Biochemist: How does the starting antibody Fv sit on its target, an XRE family transcriptional regulator from Natronospirillum?

Target: MDDRKDPTPVDPPKTSFQQRLRTLIGERTVSGFARHVGLSESLVRKYLQGSEPTLSKARQIARRCDVSIDWLAGDQSASRR

Starting design: VH: QVQLQQSGPELVRPGASVKMSCKASGYTSTNDLMHWVKQRPGQALEWIGMIVSGDGYTTLNQKFRGKATLNVDKSSNTAYMQLSSLTSEDSAVYYCARLYDDNNYWGQGTTLTVSS VL: DIQMTQSPASLSASVGETVTITCRASENINDFVTWYQQKQGKSPQLLVYNANNLAEGVPSRFSGSGSGTQFSLKINSLQPEDFGGYFCQHDWDSPRTFGGGTKLEVK

Predicted complex (target, then binder):
């Protein structure tokens, strides 16, 4: 039996993307952020609840927020590029 | 009420480096982005780049690669910008700012003078 | 990089006049233009975001318009406090770039 602490999912998808999305929203309202990135408020709220974006939606968010898709998706190496 | 307090004016010689600071106050969380902007008299403002407070992720304008380095100290809610290999072209006012729709806050600016 | 061409660079007007400042983007940036006012020796202050949204506390005599590549800031019935510098900026893509500015002076 493997009694070691299971490796915490290094990248639970909804956690990494959710946390980065919350960082990008910052002090904005969800509706204000949704307008900024050109998405519906309801879609952004789904992402905040753990839904994963399509690649096209992730690209749209990344473009509007001055970040790379890799960073937004949780790739550590993107912080250096 | 968010406030951005920047470090005081700097007078430095060519070839030196300088590190200026931008301290955020008025809230307890730094889940936000900090932008840096250069303003020279008679010229358009230039966007230097942005840093994510939470993990230090940085996006730089290519024009400032090798010139500017952005950092953050989460424990003090303070962002830093270092400028290296200074020349007279680096003499400017430098602002830190948060730039989200009408959640838009600018520091008071740090004046850098590079002089022999 | 997207270039923002702002005009005019300098503008003289009297209190009570209406003025318009324009920015042209070198490529389509949809409606992602921001307008700032900057008094001499002060930090920029937000006026308009996303081309036509007036920022909190900005008087209604200010308005923004445009989309695609052509954008305008209009100031109706100028007041003494409106004289100063004005800049446009895009936030469509990285790097963000600014127009060259307009100095609005009292005639």
């Amino acid at each position: 039996m493997d009694d070691r602490k299971d490796p915490t999912p290094v990248d639970p998808p909804k956690t990494s993307f959710q946390q980065r999305l919350r960082t990008l929203i910052g002090e904005r309202t969800v509706s204000g952020f949704a307008r900024h990135v050109g998405l519906s408020e309801s879609l952004v709220r789904k992402y905040l609840q753990g839904s994963e974006p399509t690649l096209s939606k992730a690209r749209q968010i990344a473009r509007r927020c001055d970040v790379s898709i890799d960073w937004l998706a949780g790739d550590q190496s993107a912080s250096r590029r | 009420q968010v406030q951005l307090q920047q470090s005081g004016p700097e007078l430095v010689r060519p070839g030196a480096s300088v590190k200026m600071s931008c301290k955020a106050s008025g809230y307890t969380s730094t889940n936000d982005l900090m932008h840096w902007v250069k303003q020279r008299p008679g010229q358009a403002l230039e966007w230097i780049g942005m840093i994510v407070s939470g993990d230090g992720y940085t996006t730089l304008n290519q024009k400032f690669r090798g010139k500017a380095t952005l950092n953050v100290d989460k424990s003090s809610n303070t962002a830093y910008m270092q400028l290296s290999s200074l020349t007279s072209e680096d003499s400017a006012v430098y602002y830190c700012a948060r730039l989200y729709d009408d959640n838009n806050y600018w520091g008071q600016g740090t004046t850098l003078t590079v002089s022999s | 990089d997207i270039q923002m061409t702002q005009s005019p660079a300098s503008l003289s007007a009297s209190v009570g006049e209406t003025v318009t400042i324009t920015c042209r983007a070198s490529e389509n940036i949809n409606d992602f233009v921001t307008w700032y006012q900057q008094k001499q020796g002060k930090s920029p202050q937000l006026l308009v975001y996303n081309a036509n949204n007036l920022a909190e506390g900005v008087p209604s005599r200010f308005s923004g318009s445009g989309s695609g590549t052509q954008f305008s800031l209009k100031i109706n019935s100028l007041q003494p406090e409106d004289f100063g510098g004005y800049f446009c900026q895009h936030d469509w893509d990285s790097p963000r770039t600014f127009g060259g500015g307009t100095k609005l002076e009292v005639k």

Structural biologist: All structures and binding effects here are computed, not measured. Numbering is sequential along each chain. I mark antibody residues HC or LC, for heavy or light chain; unmarked residues are the target's.

HC V52 and HC Y57 lie against helical W71, and HC Y57 hydrogen-bonds to loop residue S68. LC D31, LC D93 and LC D91 pair with R35, R63 and R64, respectively, while LC R96 pairs with D66.

Biochemist: What do HC H35D and LC D93G do in the first round?

Structural biologist: Predicted binding is reduced. HC H35 only grazed D66, while LC D93 had its salt bridge to R63. The variant cannot be placed reliably, and neither swap can be singled out. The starting design remains our baseline, the best so far.

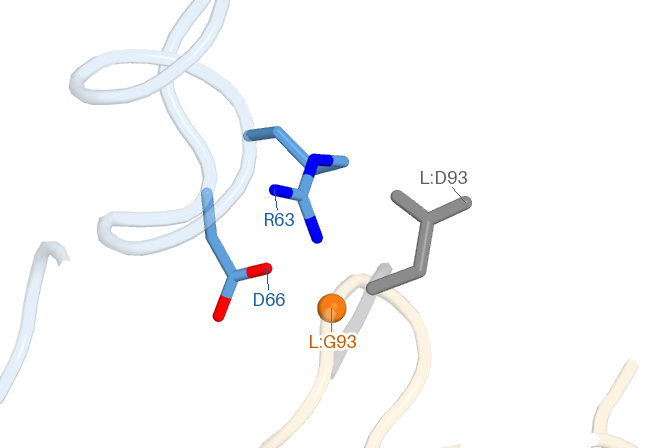
LC D93G near R63 and D66, with the old side chain gray, the new one orange and target residues blue. Dashes in these pictures mark polar contacts in a single prediction; the text follows the consensus of the predictions, so the two can differ.

Biochemist: And HC Y105F with LC D93N?

Structural biologist: Predicted binding is essentially unchanged, so the baseline stays. HC 105 loses a marginal contact with E27, and LC 93 loses its salt bridge, while the LC S94 backbone gains a hydrogen bond to D66. That bridge may be dispensable.

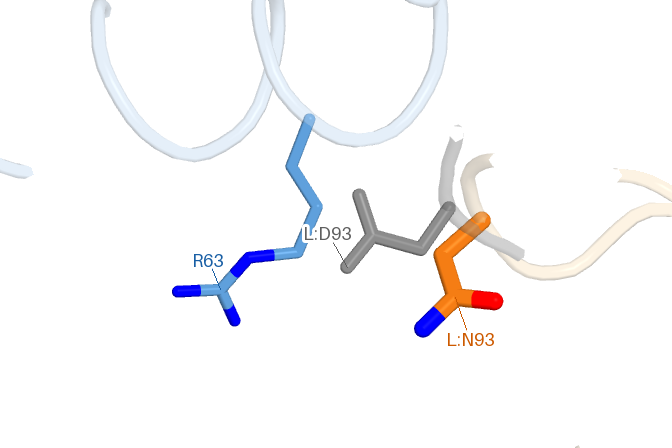
LC D93N beside R63.

Biochemist: What about HC D55N alone?

Structural biologist: It is expected to hurt. The aspartate paired with R20 and hydrogen-bonded to W71. Asparagine is similar in size but neutral, so charge may matter here, though the new pose is uncertain.

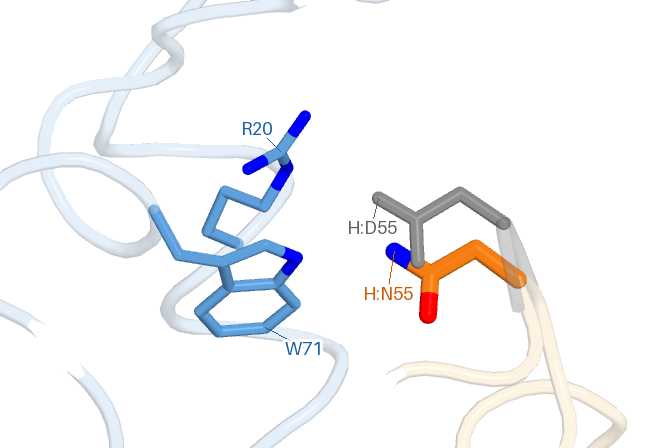
HC D55N with R20 and W71.

Biochemist: How does HC V52I fare?

Structural biologist: It comes out about level in the prediction and is not kept. Both branched hydrocarbons rest against W71. A salt bridge appears between HC D32 and R28, without evident benefit.

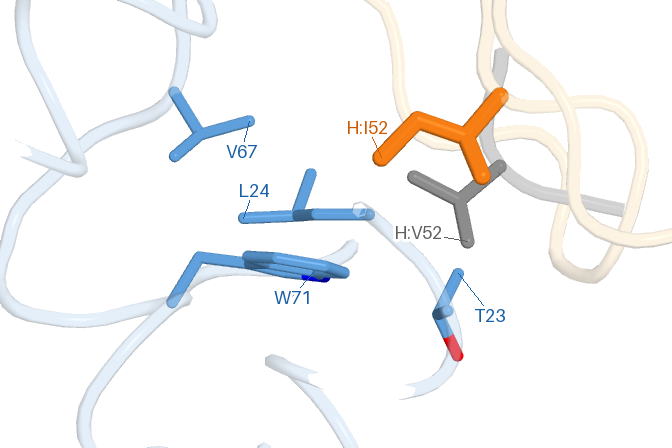
HC V52I among T23, L24, V67 and W71.

Biochemist: And HC D32E with LC R96H?

Structural biologist: Predicted binding is sharply reduced, with no dependable pose. HC D32 sat near the like-charged E27, and LC R96 paired with D66. Shorter, mostly neutral histidine probably cannot sustain that pairing, but either swap could be responsible.

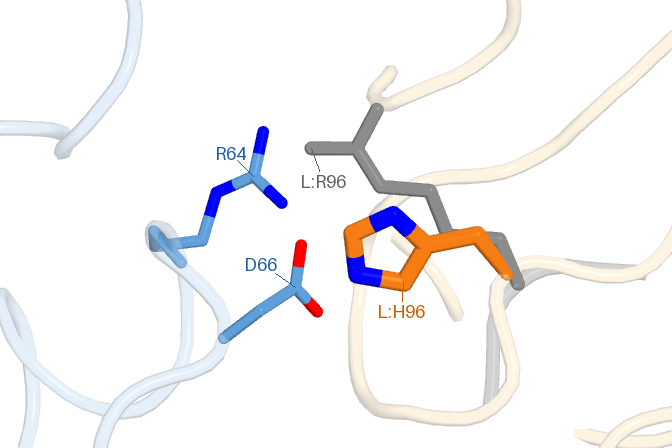
LC R96H overlaid on the earlier pose, with R64 and D66.

Biochemist: What happens with LC D93I?

Structural biologist: It comes out ahead in the prediction and becomes the baseline. Isoleucine gives up the salt bridge but still lies against R63. Arginine has a hydrocarbon stem, which may suit an uncharged neighbour able to reach it.

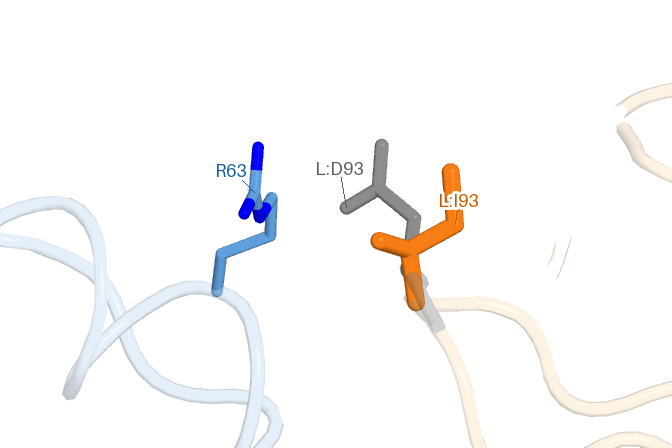
LC D93I beside R63.

Biochemist: How about HC Y27R and HC Y57R?

Structural biologist: Together they are expected to hurt badly. HC Y27 only brushed E27, but HC Y57 covered V67 and W71 and hydrogen-bonded to S68. Losing that ring is my suspicion, unconfirmed without separate swaps or a trustworthy pose.

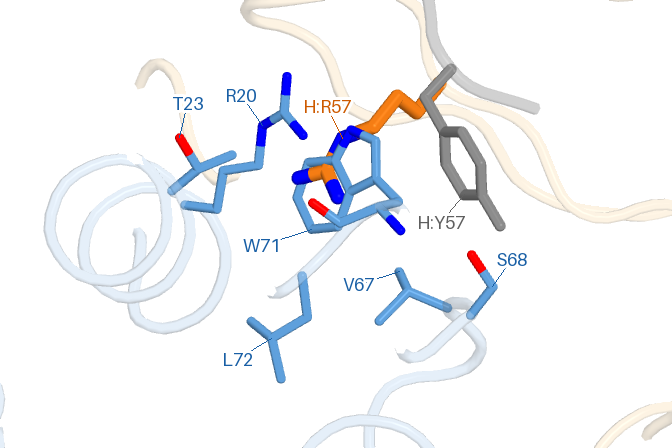
HC Y57R overlaid on the earlier pose, near V67, S68 and W71.

Biochemist: And LC W92R?

Structural biologist: That variant is predicted to bind more weakly. Tryptophan leaned on R64 and made a backbone hydrogen bond to it; arginine hardly reaches R63 or R64. Another positive charge probably suits this basic patch poorly.

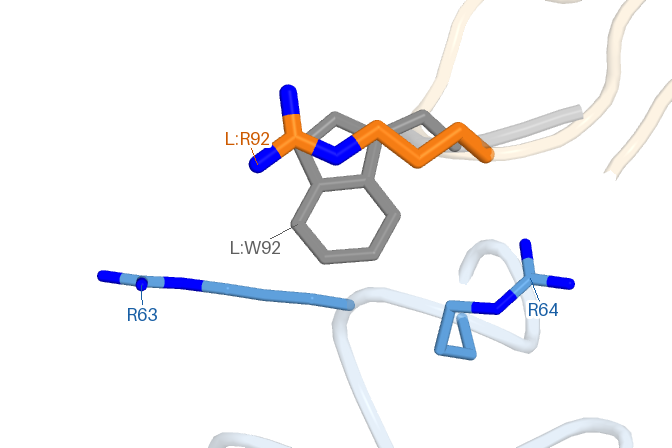
LC W92R with R63 and R64.

Biochemist: What does HC Y27V do?

Structural biologist: It leaves predicted binding about the same, and the baseline stands. Either side chain only skims E27, although HC R98 now forms a salt bridge with that glutamate.

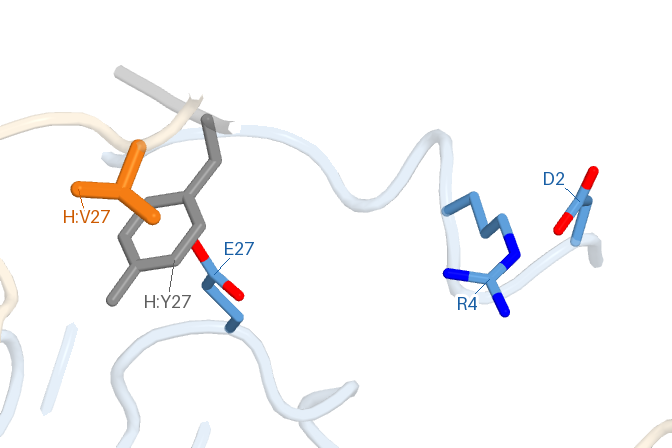
HC Y27V with D2, R4 and E27.

Biochemist: And the round with HC L33F and LC F32Q?

Structural biologist: It falls far behind in the prediction. The leucine contacted L24, and the original phenylalanine contacted H36 and R64. Crowding at one site or lost aromatic packing at the other is plausible, but no reliable structure settles it.

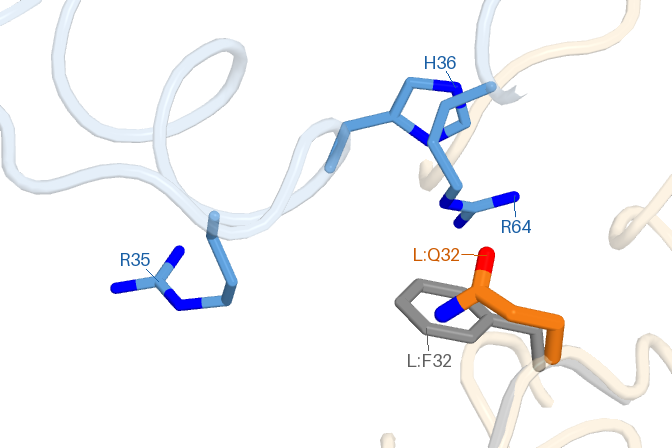
LC F32Q overlaid on the earlier pose, with R35, H36 and R64.

Biochemist: What about LC R96K?

Structural biologist: Predicted binding is improved, and the swap is kept. Lysine preserves the D66 salt bridge, yet sits near the positive R64, and contacts from HC D101 to H36 and LC I93 to R63 drop away. The contacts don't explain the gain.

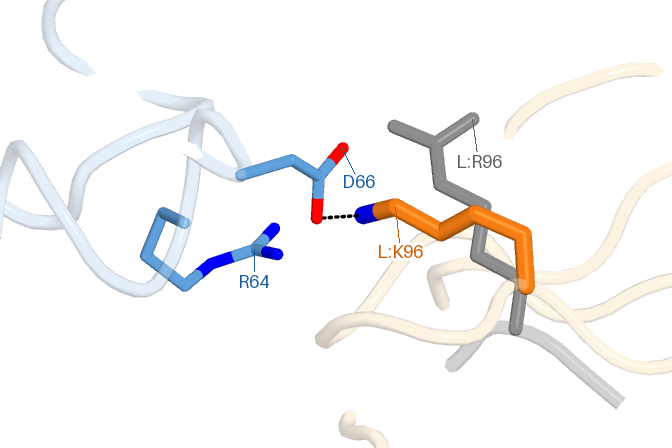
LC R96K with R64 and D66.

Biochemist: How do HC Y57M and HC T59Y fare?

Structural biologist: They greatly reduce predicted binding and leave the placement unclear. The old residues hydrogen-bonded to S68 and the D66 backbone, respectively. Methionine lacks the ring and hydroxyl, and tyrosine is much bulkier than threonine, so either might disturb the fit along this loop.

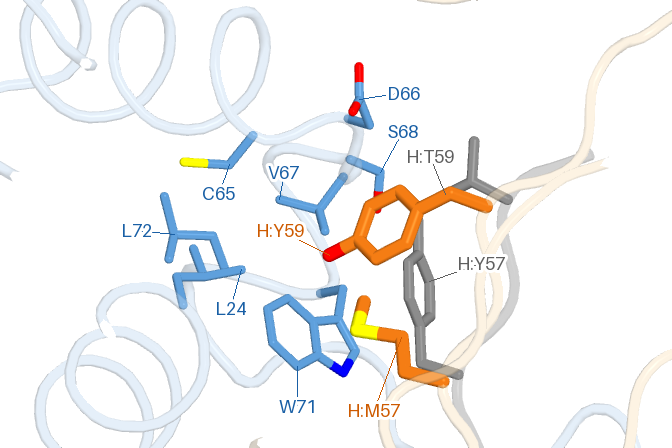
HC Y57M and HC T59Y overlaid on the earlier pose, near D66, V67, S68 and W71.

Biochemist: And HC L33R, HC V52I and HC Y100F together?

Structural biologist: This design is predicted to bind more tightly, so all three carry forward. HC R33 still contacts L24 and adds a hydrogen bond to its backbone, despite the nearby positive R28. HC F100 extends its packing from R28 to F33 and H36, and HC I52 stays on W71. Elsewhere, HC D32 pairs with R28, while LC D31 loses R35. Since HC V52I alone was neutral, the other two look likelier contributors.

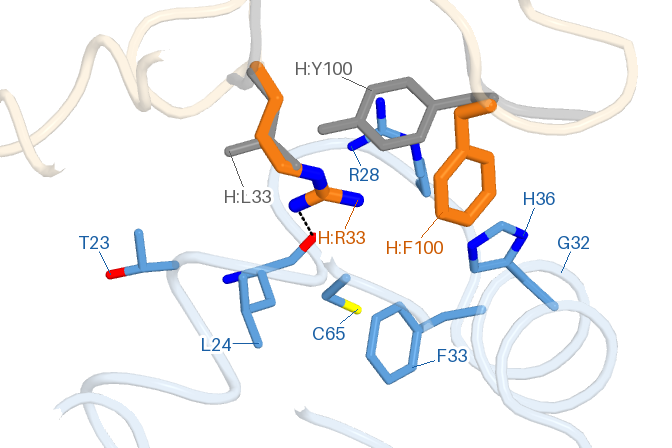
HC Y100F and HC L33R near L24, R28, F33 and H36, with the old binder overlaid on the new pose.

Biochemist: What do HC S29F and HC N31L do?

Structural biologist: They are expected to help, and both join the baseline. HC N31 merely grazed T23, whereas leucine settles against G26 and E27. HC T28 also gains a hydrogen bond to E27, while HC 29 loses its faint contact there. Better coverage of this loop may explain the gain, though neither swap is isolated.

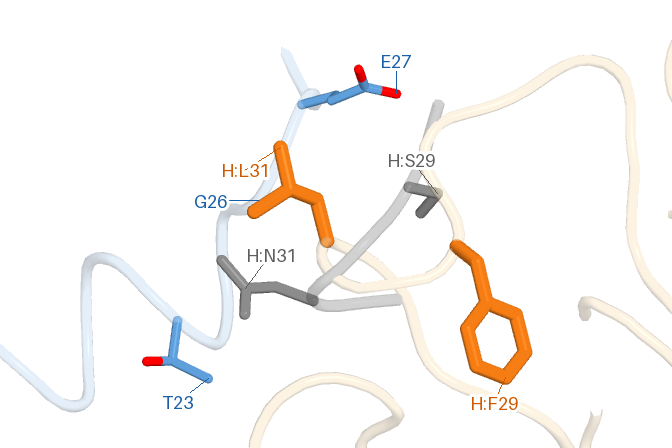
HC N31L and HC S29F with T23, G26 and E27.

Biochemist: How about HC D55E, HC T59S and HC F100I?

Structural biologist: The trio comes out behind in the prediction. Glutamate keeps W71 and adds a hydrogen bond to T23, but serine loses the bond to the D66 backbone, and isoleucine retains R28 without F33 or H36. Salt bridges also rearrange elsewhere. The losses seem to outweigh the gains.

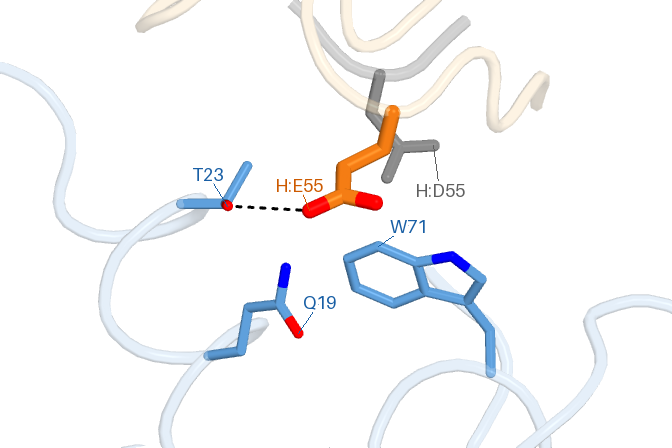
HC D55E with Q19, T23 and W71.

Biochemist: And LC I93Q?

Structural biologist: Predicted binding holds about steady, so isoleucine stays. In this baseline it again lies against R63, and glutamine does likewise. Reaching that arginine may count for more than being strictly hydrophobic.

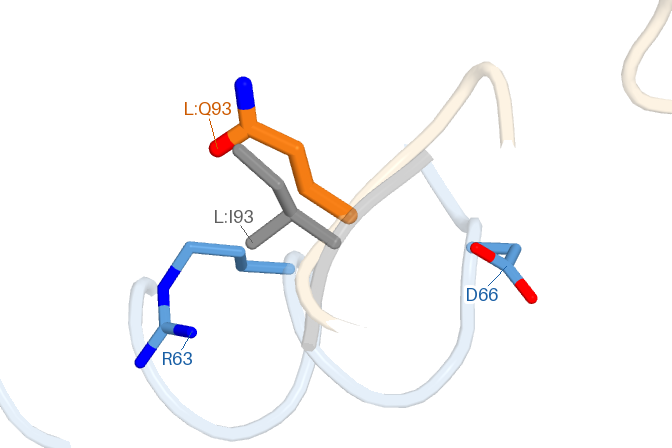
LC I93Q with R63 and D66.

Biochemist: What about HC D55N, HC Y57M and LC N50W?

Structural biologist: That combination is predicted to bind far more weakly. HC 55 loosens its contact with W71, and HC M57 keeps V67 and W71 but loses the hydrogen bonds to S68. LC 50 goes from no stable contact to resting on R35 and H36, apparently without compensating. The blame cannot be divided.

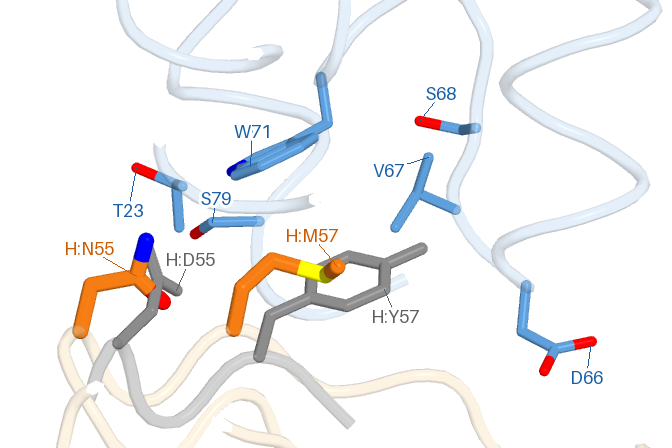
HC Y57M and HC D55N near T23, V67, S68 and W71.

Biochemist: Which design is best overall?

Structural biologist: The one carrying HC S29F, HC N31L, HC L33R, HC V52I, HC Y100F, LC D93I and LC R96K. It comes out far ahead of the start in the prediction, with a confidently modelled interface.

Final design: VH: QVQLQQSGPELVRPGASVKMSCKASGYTFTLDRMHWVKQRPGQALEWIGMIISGDGYTTLNQKFRGKATLNVDKSSNTAYMQLSSLTSEDSAVYYCARLFDDNNYWGQGTTLTVSS VL: DIQMTQSPASLSASVGETVTITCRASENINDFVTWYQQKQGKSPQLLVYNANNLAEGVPSRFSGSGSGTQFSLKINSLQPEDFGGYFCQHDWISPKTFGGGTKLEVK

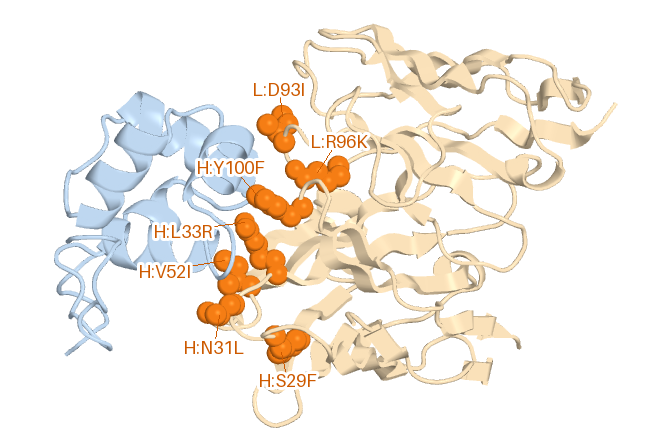
The final complex, with the target pale blue, the binder pale orange and changed side chains as orange spheres.

Biochemist: So what does this target want from a binder?

Structural biologist: Around D66 to W71, the predictions favor tyrosine at HC 57 for packing and hydrogen bonding, threonine at HC 59, aspartate at HC 55, valine or isoleucine at HC 52, and lysine at LC 96 opposite D66. They favor aromatics at LC 32 and LC 92 against R64, and an uncharged residue at LC 93 that reaches R63. From L24 to H36, they favor leucine at HC 31, a backbone-bonding arginine at HC 33 and phenylalanine at HC 100.

They disfavor asparagine at HC 55 and arginine at LC 92. Every variant replacing HC Y57, HC T59 or LC F32, or removing the positive charge at LC 96, also falls behind. Those warnings, like the preferences at HC 31, HC 33 and HC 100, rest on combined swaps and are less certain.